# Designing a minibinder against a Kytococcus LppP/LprE family lipoprotein

A tyrosine on a loop was the landmark of this site on an LppP/LprE family lipoprotein from Kytococcus, and the starting design, a 67-residue helical minibinder, gathered several side chains around it. All structures and outcomes here came from prediction, and none was measured in an assay.

Target sequence: MRAAAVLGCSTVLAACGAQPDAAPVRASEVPWDAFPEDHGTGSDSRETRCGPTHGRQALADSLPLLRPASGDPAVQWTGAASDYSGYAPCAELSWILVADTGDEPTPHQIMLFHRGHYLGTTLYSPTEYHPQVARVDGSTIRVTYPYPQDGDPADTPSGEAVSTFTWDPAQRRVRHEGDLPPGQS

Starting binder: MSSLEELYRILENNVISRSVLALAFRIIESAINEAEQFPDWYSEEKLKEIIKEAIERAIAVLKKELQ

That tyrosine was the target's Tyr124. The binder's second helix ran from the target's Leu65 to a strand carrying its Gly120 and Thr121. The following loop reached the target's Val174 and His176, and the third helix returned past the tyrosine. Below, residues belong to the binder unless assigned to the target.

## Trial 1: p.Ser30Glu and p.Phe38Gln

With p.Ser30Glu and p.Phe38Gln, computed binding went down sharply, and the binder could not be placed reliably. Ser30, in the second helix, had touched the target's Leu65, while the loop residue Phe38 had covered the target's Leu112, Gly120 and Val174. Both changes put more polar groups against nonpolar surface, so either could have been responsible.

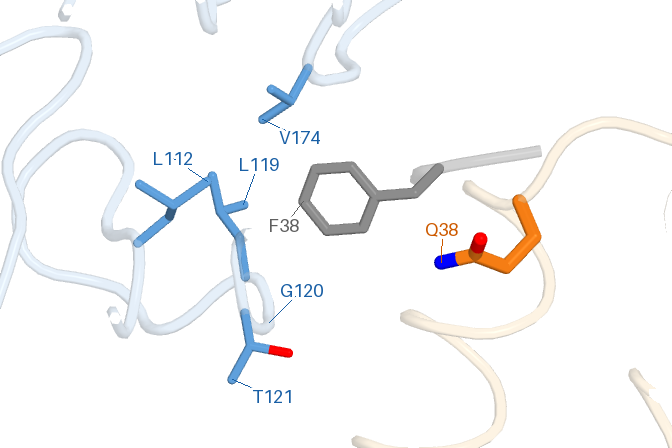
p.Phe38Gln near the target's Leu112, Gly120 and Val174, with the old side chain gray, the new one orange and target residues blue. Throughout, dashed lines are the polar contacts of just the one model drawn; the text goes by what most predictions agree on, which may be fewer bonds.

## Trial 2: p.Asn33Val and p.Glu34Leu

The modelled interface deteriorated badly under p.Asn33Val and p.Glu34Leu, both in the second helix, leaving no trustworthy arrangement. Asn33 had made no lasting contact, but Glu34 had formed a salt bridge with the target's Arg67 and hydrogen bonds with its Thr121. Leucine can do neither, which made it the likelier cause.

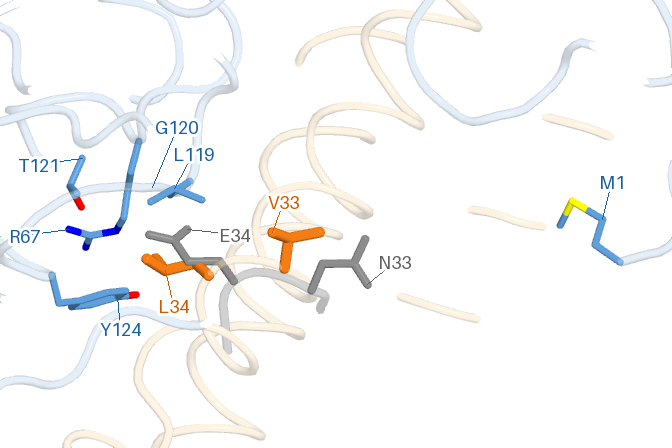
p.Glu34Leu and p.Asn33Val beside the target's Arg67, Gly120 and Thr121.

## Trial 3: p.Lys46Glu

On its own, p.Lys46Glu lowered computed binding and left the binder's position uncertain. Lys46, in the third helix, had lain against the target's Tyr124. Lysine's long hydrocarbon stem and positive tip can both suit an aromatic ring, and the shorter, negative glutamate was probably a poorer partner.

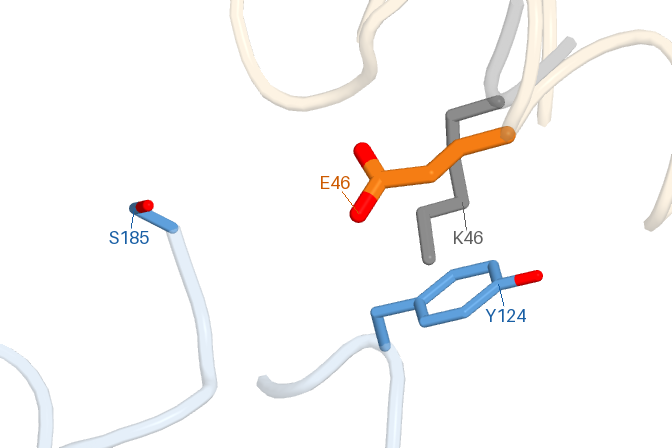
p.Lys46Glu with the target's Tyr124 and Ser185.

## Trial 4: p.Glu34Gln and p.Phe38Met

Together, p.Glu34Gln and p.Phe38Met improved the modelled interface, and this became the best design so far. Gln34 gave up the salt bridge but still hydrogen-bonded to the backbone of the target's Thr121. Met38 left the target's Leu112, lay along its Leu119, Gly120, Thr121 and Val174, and made a backbone hydrogen bond to its Arg173.

The binder shifted, and Gln37 paired backbone to backbone with the target's Val174. A flexible nonpolar chain may have followed the strand better than a rigid ring, though neither change was tested alone.

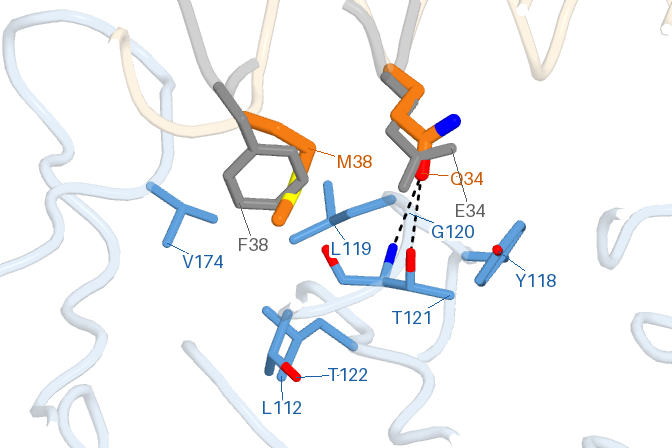
p.Phe38Met and p.Glu34Gln by the target's Leu119, Gly120, Thr121 and Val174.

## Trial 5: p.Gln37Trp and p.Met38Asn

Computed binding went down after p.Gln37Trp and p.Met38Asn. At the end of the second helix, Trp37 took over much of the patch Met38 had covered, but its backbone no longer paired with the target's Val174. Asn38 hydrogen-bonded to the target's His176 as the binder moved. Covering the patch from another position apparently did not repay what was lost.

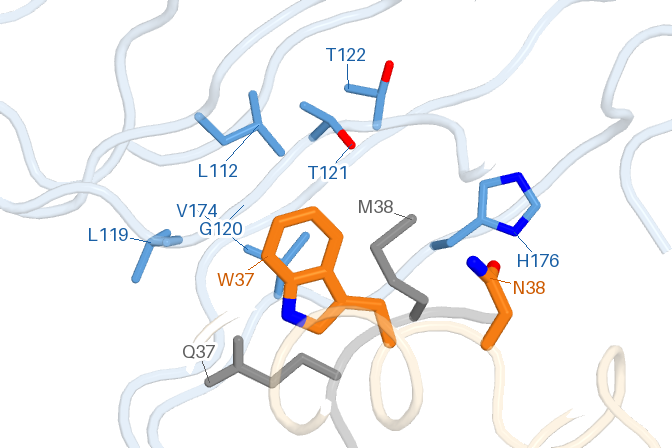
p.Gln37Trp and p.Met38Asn among the target's Leu112, Leu119, Val174 and His176.

## Trial 6: p.Asn33Ile and p.Tyr42Asn

A large drop in computed binding followed p.Asn33Ile and p.Tyr42Asn. Ile33 only grazed the target's Leu119. From the loop, Tyr42 had hydrogen-bonded to the target's Thr121 and Leu123 and leaned on its Tyr124, whereas Asn42, probably too short, held none of these. The displaced binder also lost some of Met38's contacts.

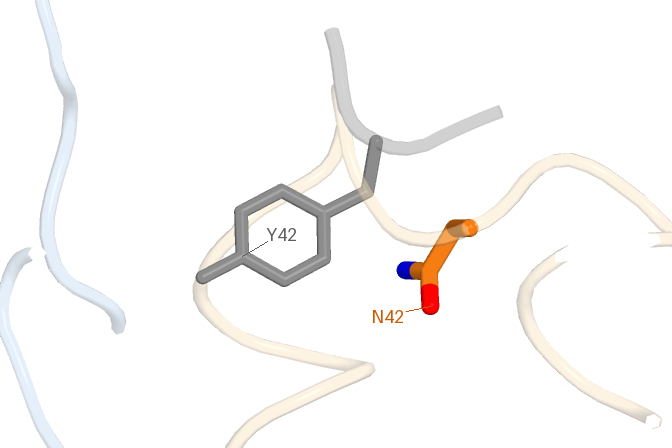
p.Tyr42Asn, with no target residue near enough to draw.

## Trial 7: p.Trp41Val

The single change p.Trp41Val raised computed binding and was carried forward. In the loop, Trp41 had spread over the target's Thr122, Leu123, Tyr124, His176 and Leu180. Val41 instead met the target's Phe165 and Val174, and Tyr42 now rested on the target's Leu123. A compact hydrophobic group seemed to seat the loop better than the broad indole had.

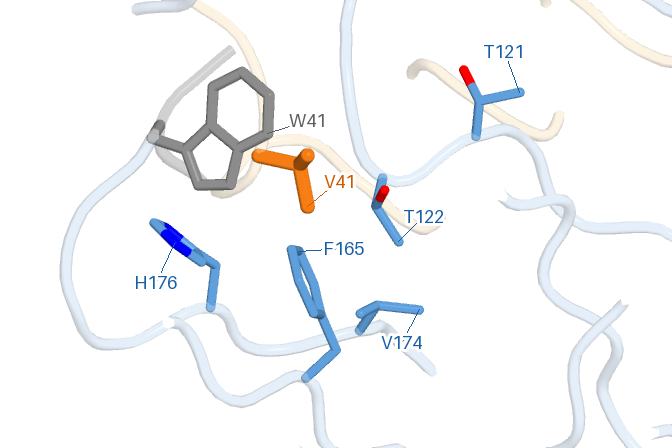
p.Trp41Val near the target's Thr122, Phe165, Val174 and His176.

## Trial 8: p.Glu49Met and p.Glu53Ile

After p.Glu49Met and p.Glu53Ile in the third helix, the modelled interface deteriorated severely and no dependable placement emerged. Glu49 had only brushed the target's Tyr124, but Glu53 had formed a salt bridge with the target's Arg67. Removing that arginine's acidic partner was a plausible cause, although the pair was not separated.

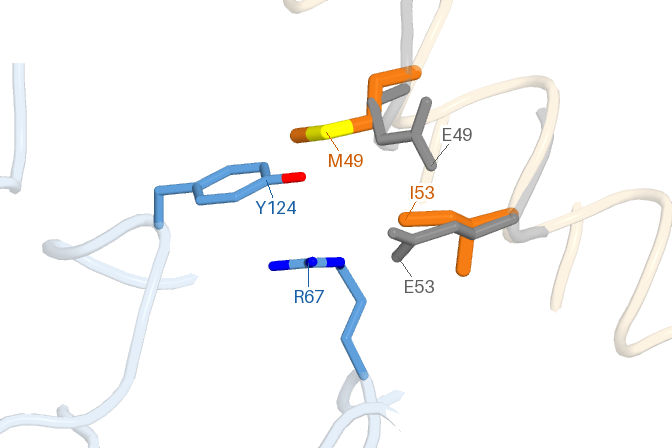
p.Glu53Ile and p.Glu49Met with the target's Arg67 and Tyr124.

## Trial 9: p.Arg26Met and p.Tyr42Met

Computed binding fell steeply with p.Arg26Met and p.Tyr42Met. In the second helix, Arg26 had hydrogen-bonded to the backbone of the target's Asp61 and rested on its Leu65, which Met26 hardly reached. Met42 kept contact with the target's Leu123 and Tyr124 but lost the hydrogen bonds to its Thr121. The binder shifted, suggesting that nonpolar contact alone was insufficient at one or both positions.

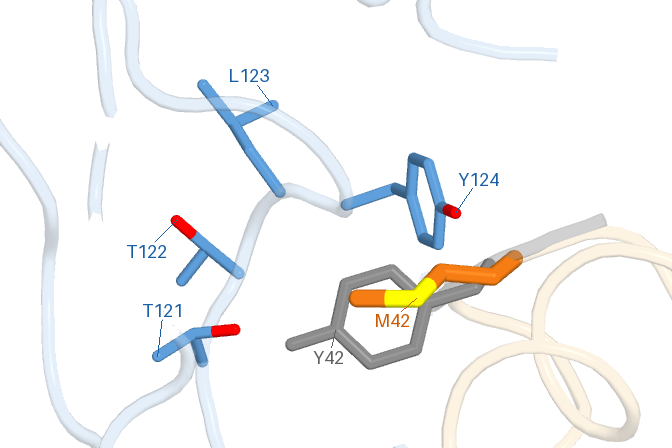
p.Tyr42Met beside the target's Thr121, Leu123 and Tyr124.

## Trial 10: p.Tyr42Ile and p.Arg57Asp

The changes p.Tyr42Ile and p.Arg57Asp sent computed binding far down, and the complex could not be modelled with confidence. From the third helix, Arg57 had hydrogen-bonded to the backbone of the target's Pro64, Leu65 and Leu66. Arginine suits exposed carbonyl oxygens, which aspartate would tend to repel. Isoleucine also lacked Tyr42's hydroxyl, so both changes may have contributed.

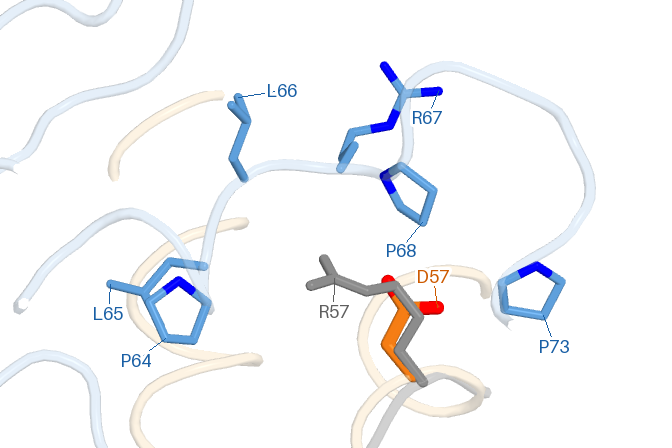
p.Arg57Asp by the target's Pro64, Leu65, Leu66 and Pro68.

## Trial 11: p.Gln34Leu and p.Ser43Gln

With p.Gln34Leu and p.Ser43Gln, the modelled interface deteriorated greatly and the binder found no convincing position. Ser43, in the loop, had no persistent contact, while Gln34 had sat against the target's Gly120. As in trial 2, suspicion fell on Leu34, whose branched, nonpolar tip may not have suited the exposed backbone there.

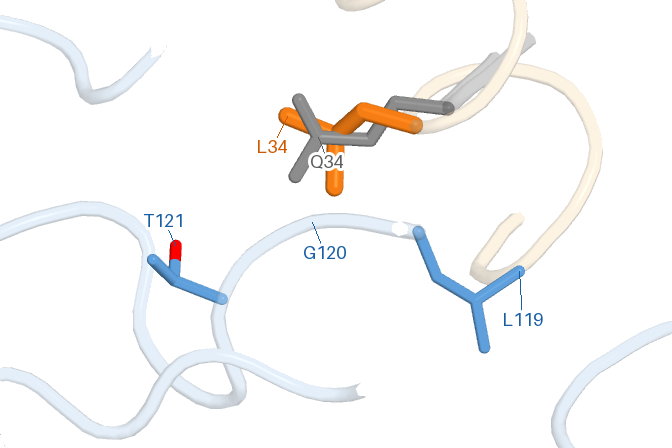
p.Gln34Leu next to the target's Leu119, Gly120 and Thr121.

## Trial 12: p.Ile27Leu and p.Met38Gln

Combining p.Ile27Leu with p.Met38Gln brought computed binding down a long way. Leu27, in the second helix, made fuller contact with the target's Leu65. Gln38 still touched the target's Gly120 but lost its Leu119 and Val174, and Val41 left the target's Phe165 as the binder moved. An amide probably served this hydrophobic patch poorly, consistent with trials 1 and 5.

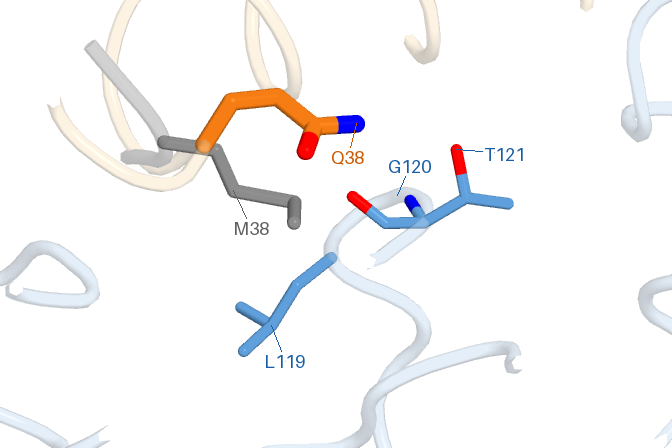
p.Met38Gln with the target's Leu119, Gly120 and Thr121.

## Trial 13: p.Tyr42Arg and p.Glu49Asp

The modelled interface deteriorated heavily on p.Tyr42Arg and p.Glu49Asp. The binder sat in a different orientation, with neither new side chain holding the target. Glu49's contact had been marginal, so losing Tyr42 probably mattered more. Arginine could donate hydrogen bonds but lacked the ring that had lain against the target's Tyr124.

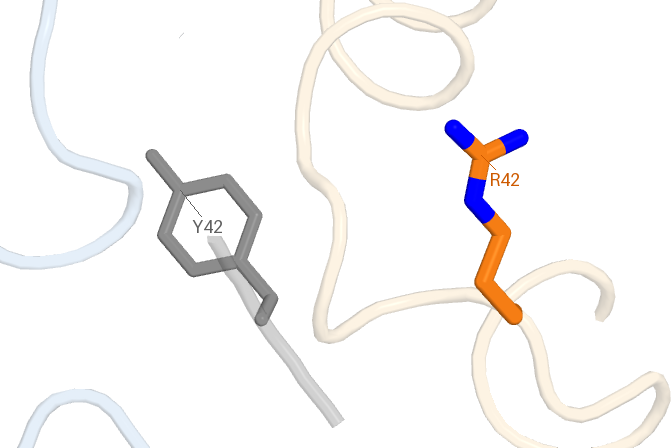
p.Tyr42Arg, with no target residue within drawing distance.

## Trial 14: p.Val20Glu and p.Ile27Leu

Computed binding was essentially unchanged by p.Val20Glu and p.Ile27Leu, and the pair was not kept. Position 20, early in the second helix, stayed clear of the target. Leu27 again settled against the target's Leu65, while Ser30 lost that contact. Leu27 thus looked tolerable, pointing further to Gln38 as the problem in trial 12.

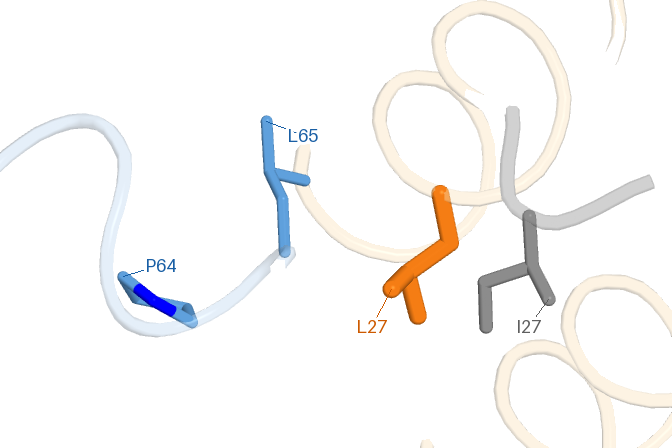
p.Ile27Leu beside the target's Pro64 and Leu65.

## Trial 15: p.Ile16Phe and p.Ser43Pro

Computed binding went up with p.Ile16Phe and p.Ser43Pro, giving a new best design so far. Neither loop position had held the target before. Now Phe16 paired backbone to backbone with the target's Val25, and Pro43 touched its Ser185. The binder shifted, and Leu11, Glu12 and Val15 engaged the target's loop from Pro24 to Ala27.

The wider footprint may have explained the gain, and proline may have stiffened its loop. The contacts did not show why phenylalanine's side chain would help.

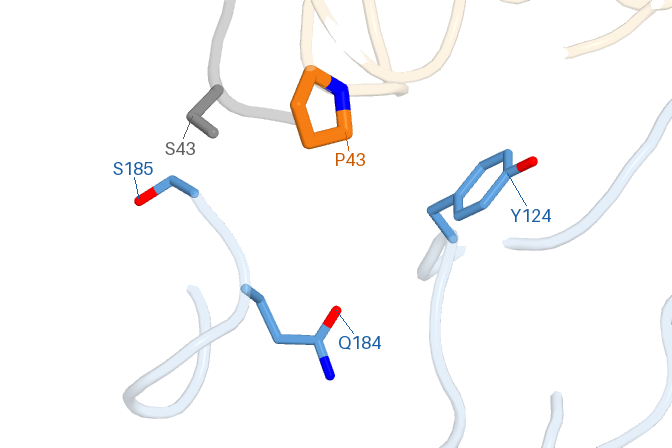
p.Ser43Pro near the target's Tyr124, Gln184 and Ser185.

## Trial 16: p.Met38Tyr and p.Arg57Ala

The pair p.Met38Tyr and p.Arg57Ala made the modelled interface deteriorate. Tyr38 kept methionine's contacts and added hydrogen bonds to the backbone of the target's Gly120 and Thr121. Ala57, however, lost all of arginine's hydrogen bonds and its contact with the target's Pro68 and Pro73. That loss was the more evident explanation, leaving tyrosine's own effect unresolved.

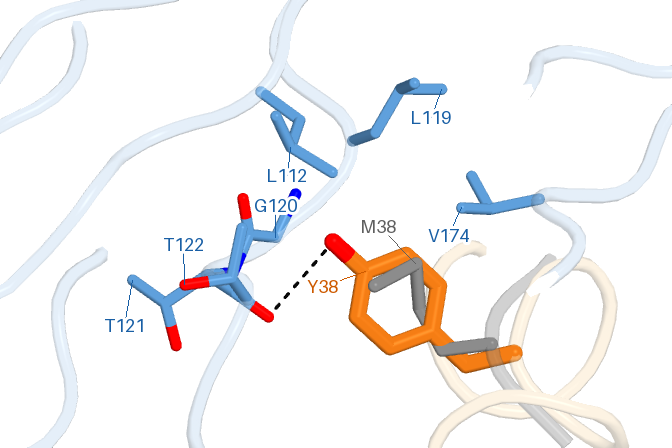
p.Met38Tyr among the target's Leu119, Gly120, Thr121 and Val174.

## Trial 17: p.Leu11Arg and p.Pro39Asp

The modelled interface held about level under p.Leu11Arg and p.Pro39Asp, which were not retained. In the first helix, Arg11 traded leucine's contact with the target's Ala27 for a hydrogen bond to the backbone of its Ala34. In the loop, Asp39 formed a salt bridge with the target's Arg173, which proline had simply touched. The binder shifted and Glu12 and Val15 lost contacts, perhaps cancelling those gains.

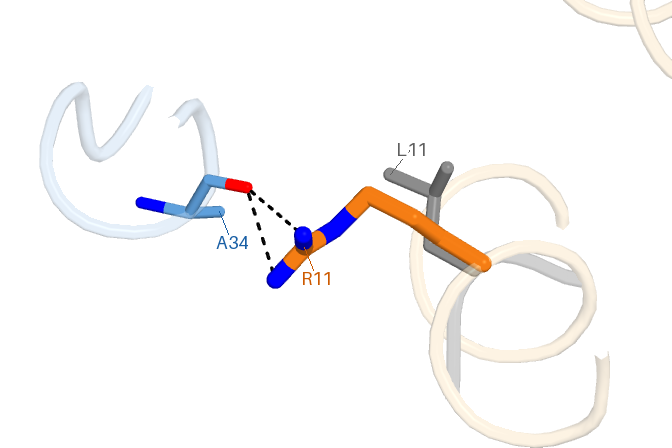
p.Leu11Arg with the target's Ala34.

## The resulting design

The overall best came from trial 15 and carried p.Ile16Phe, p.Glu34Gln, p.Phe38Met, p.Trp41Val and p.Ser43Pro. Its interface was confidently modelled, and its computed binding was far above that of the start.

Final binder: MSSLEELYRILENNVFSRSVLALAFRIIESAINQAEQMPDVYPEEKLKEIIKEAIERAIAVLKKELQ

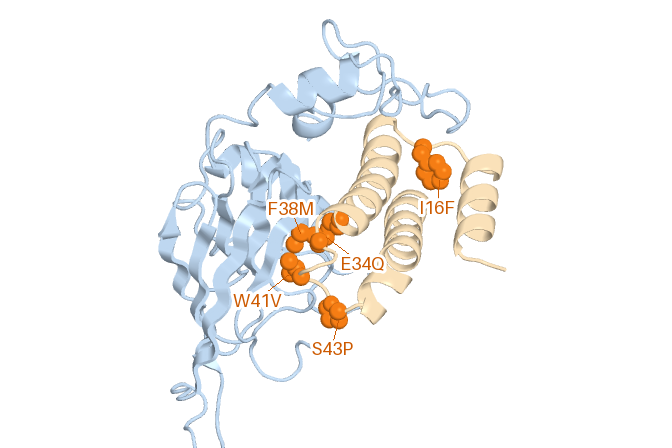
The whole final complex, with the target pale blue, the binder pale orange and side chains that differ from the start as orange spheres.

## What the predictions favored

The models favored hydrophobic side chains over the target's strands: methionine at binder position 38 against the target's Leu119, Gly120 and Val174, and compact valine at 41 against its Phe165. Beside them, position 34 suited a polar side chain, ending as a glutamine hydrogen-bonded to the target's Arg67, while Gln37 paired with the backbone of the target's Val174.

Around the target's Tyr124, the predictions favored Lys46 and Tyr42, whose ring and hydroxyl also served the target's Arg67 and Thr121. Glu53 supplied a polar partner there. Arg26 and Arg57 suited the backbone carbonyls around the target's Leu65, and Phe16 and Pro43 together accompanied an extension onto the target's Pro24 to Ala27 loop.

The models argued against leucine at 34, amides at 38, tryptophan at 41, glutamate at 46, and replacing Tyr42 or Arg57. More tentatively, they discouraged tryptophan at 37 and nonpolar residues at 26 and 53. Only the changes at 41 and 46 were tested alone, so the other preferences remained inferences from paired changes.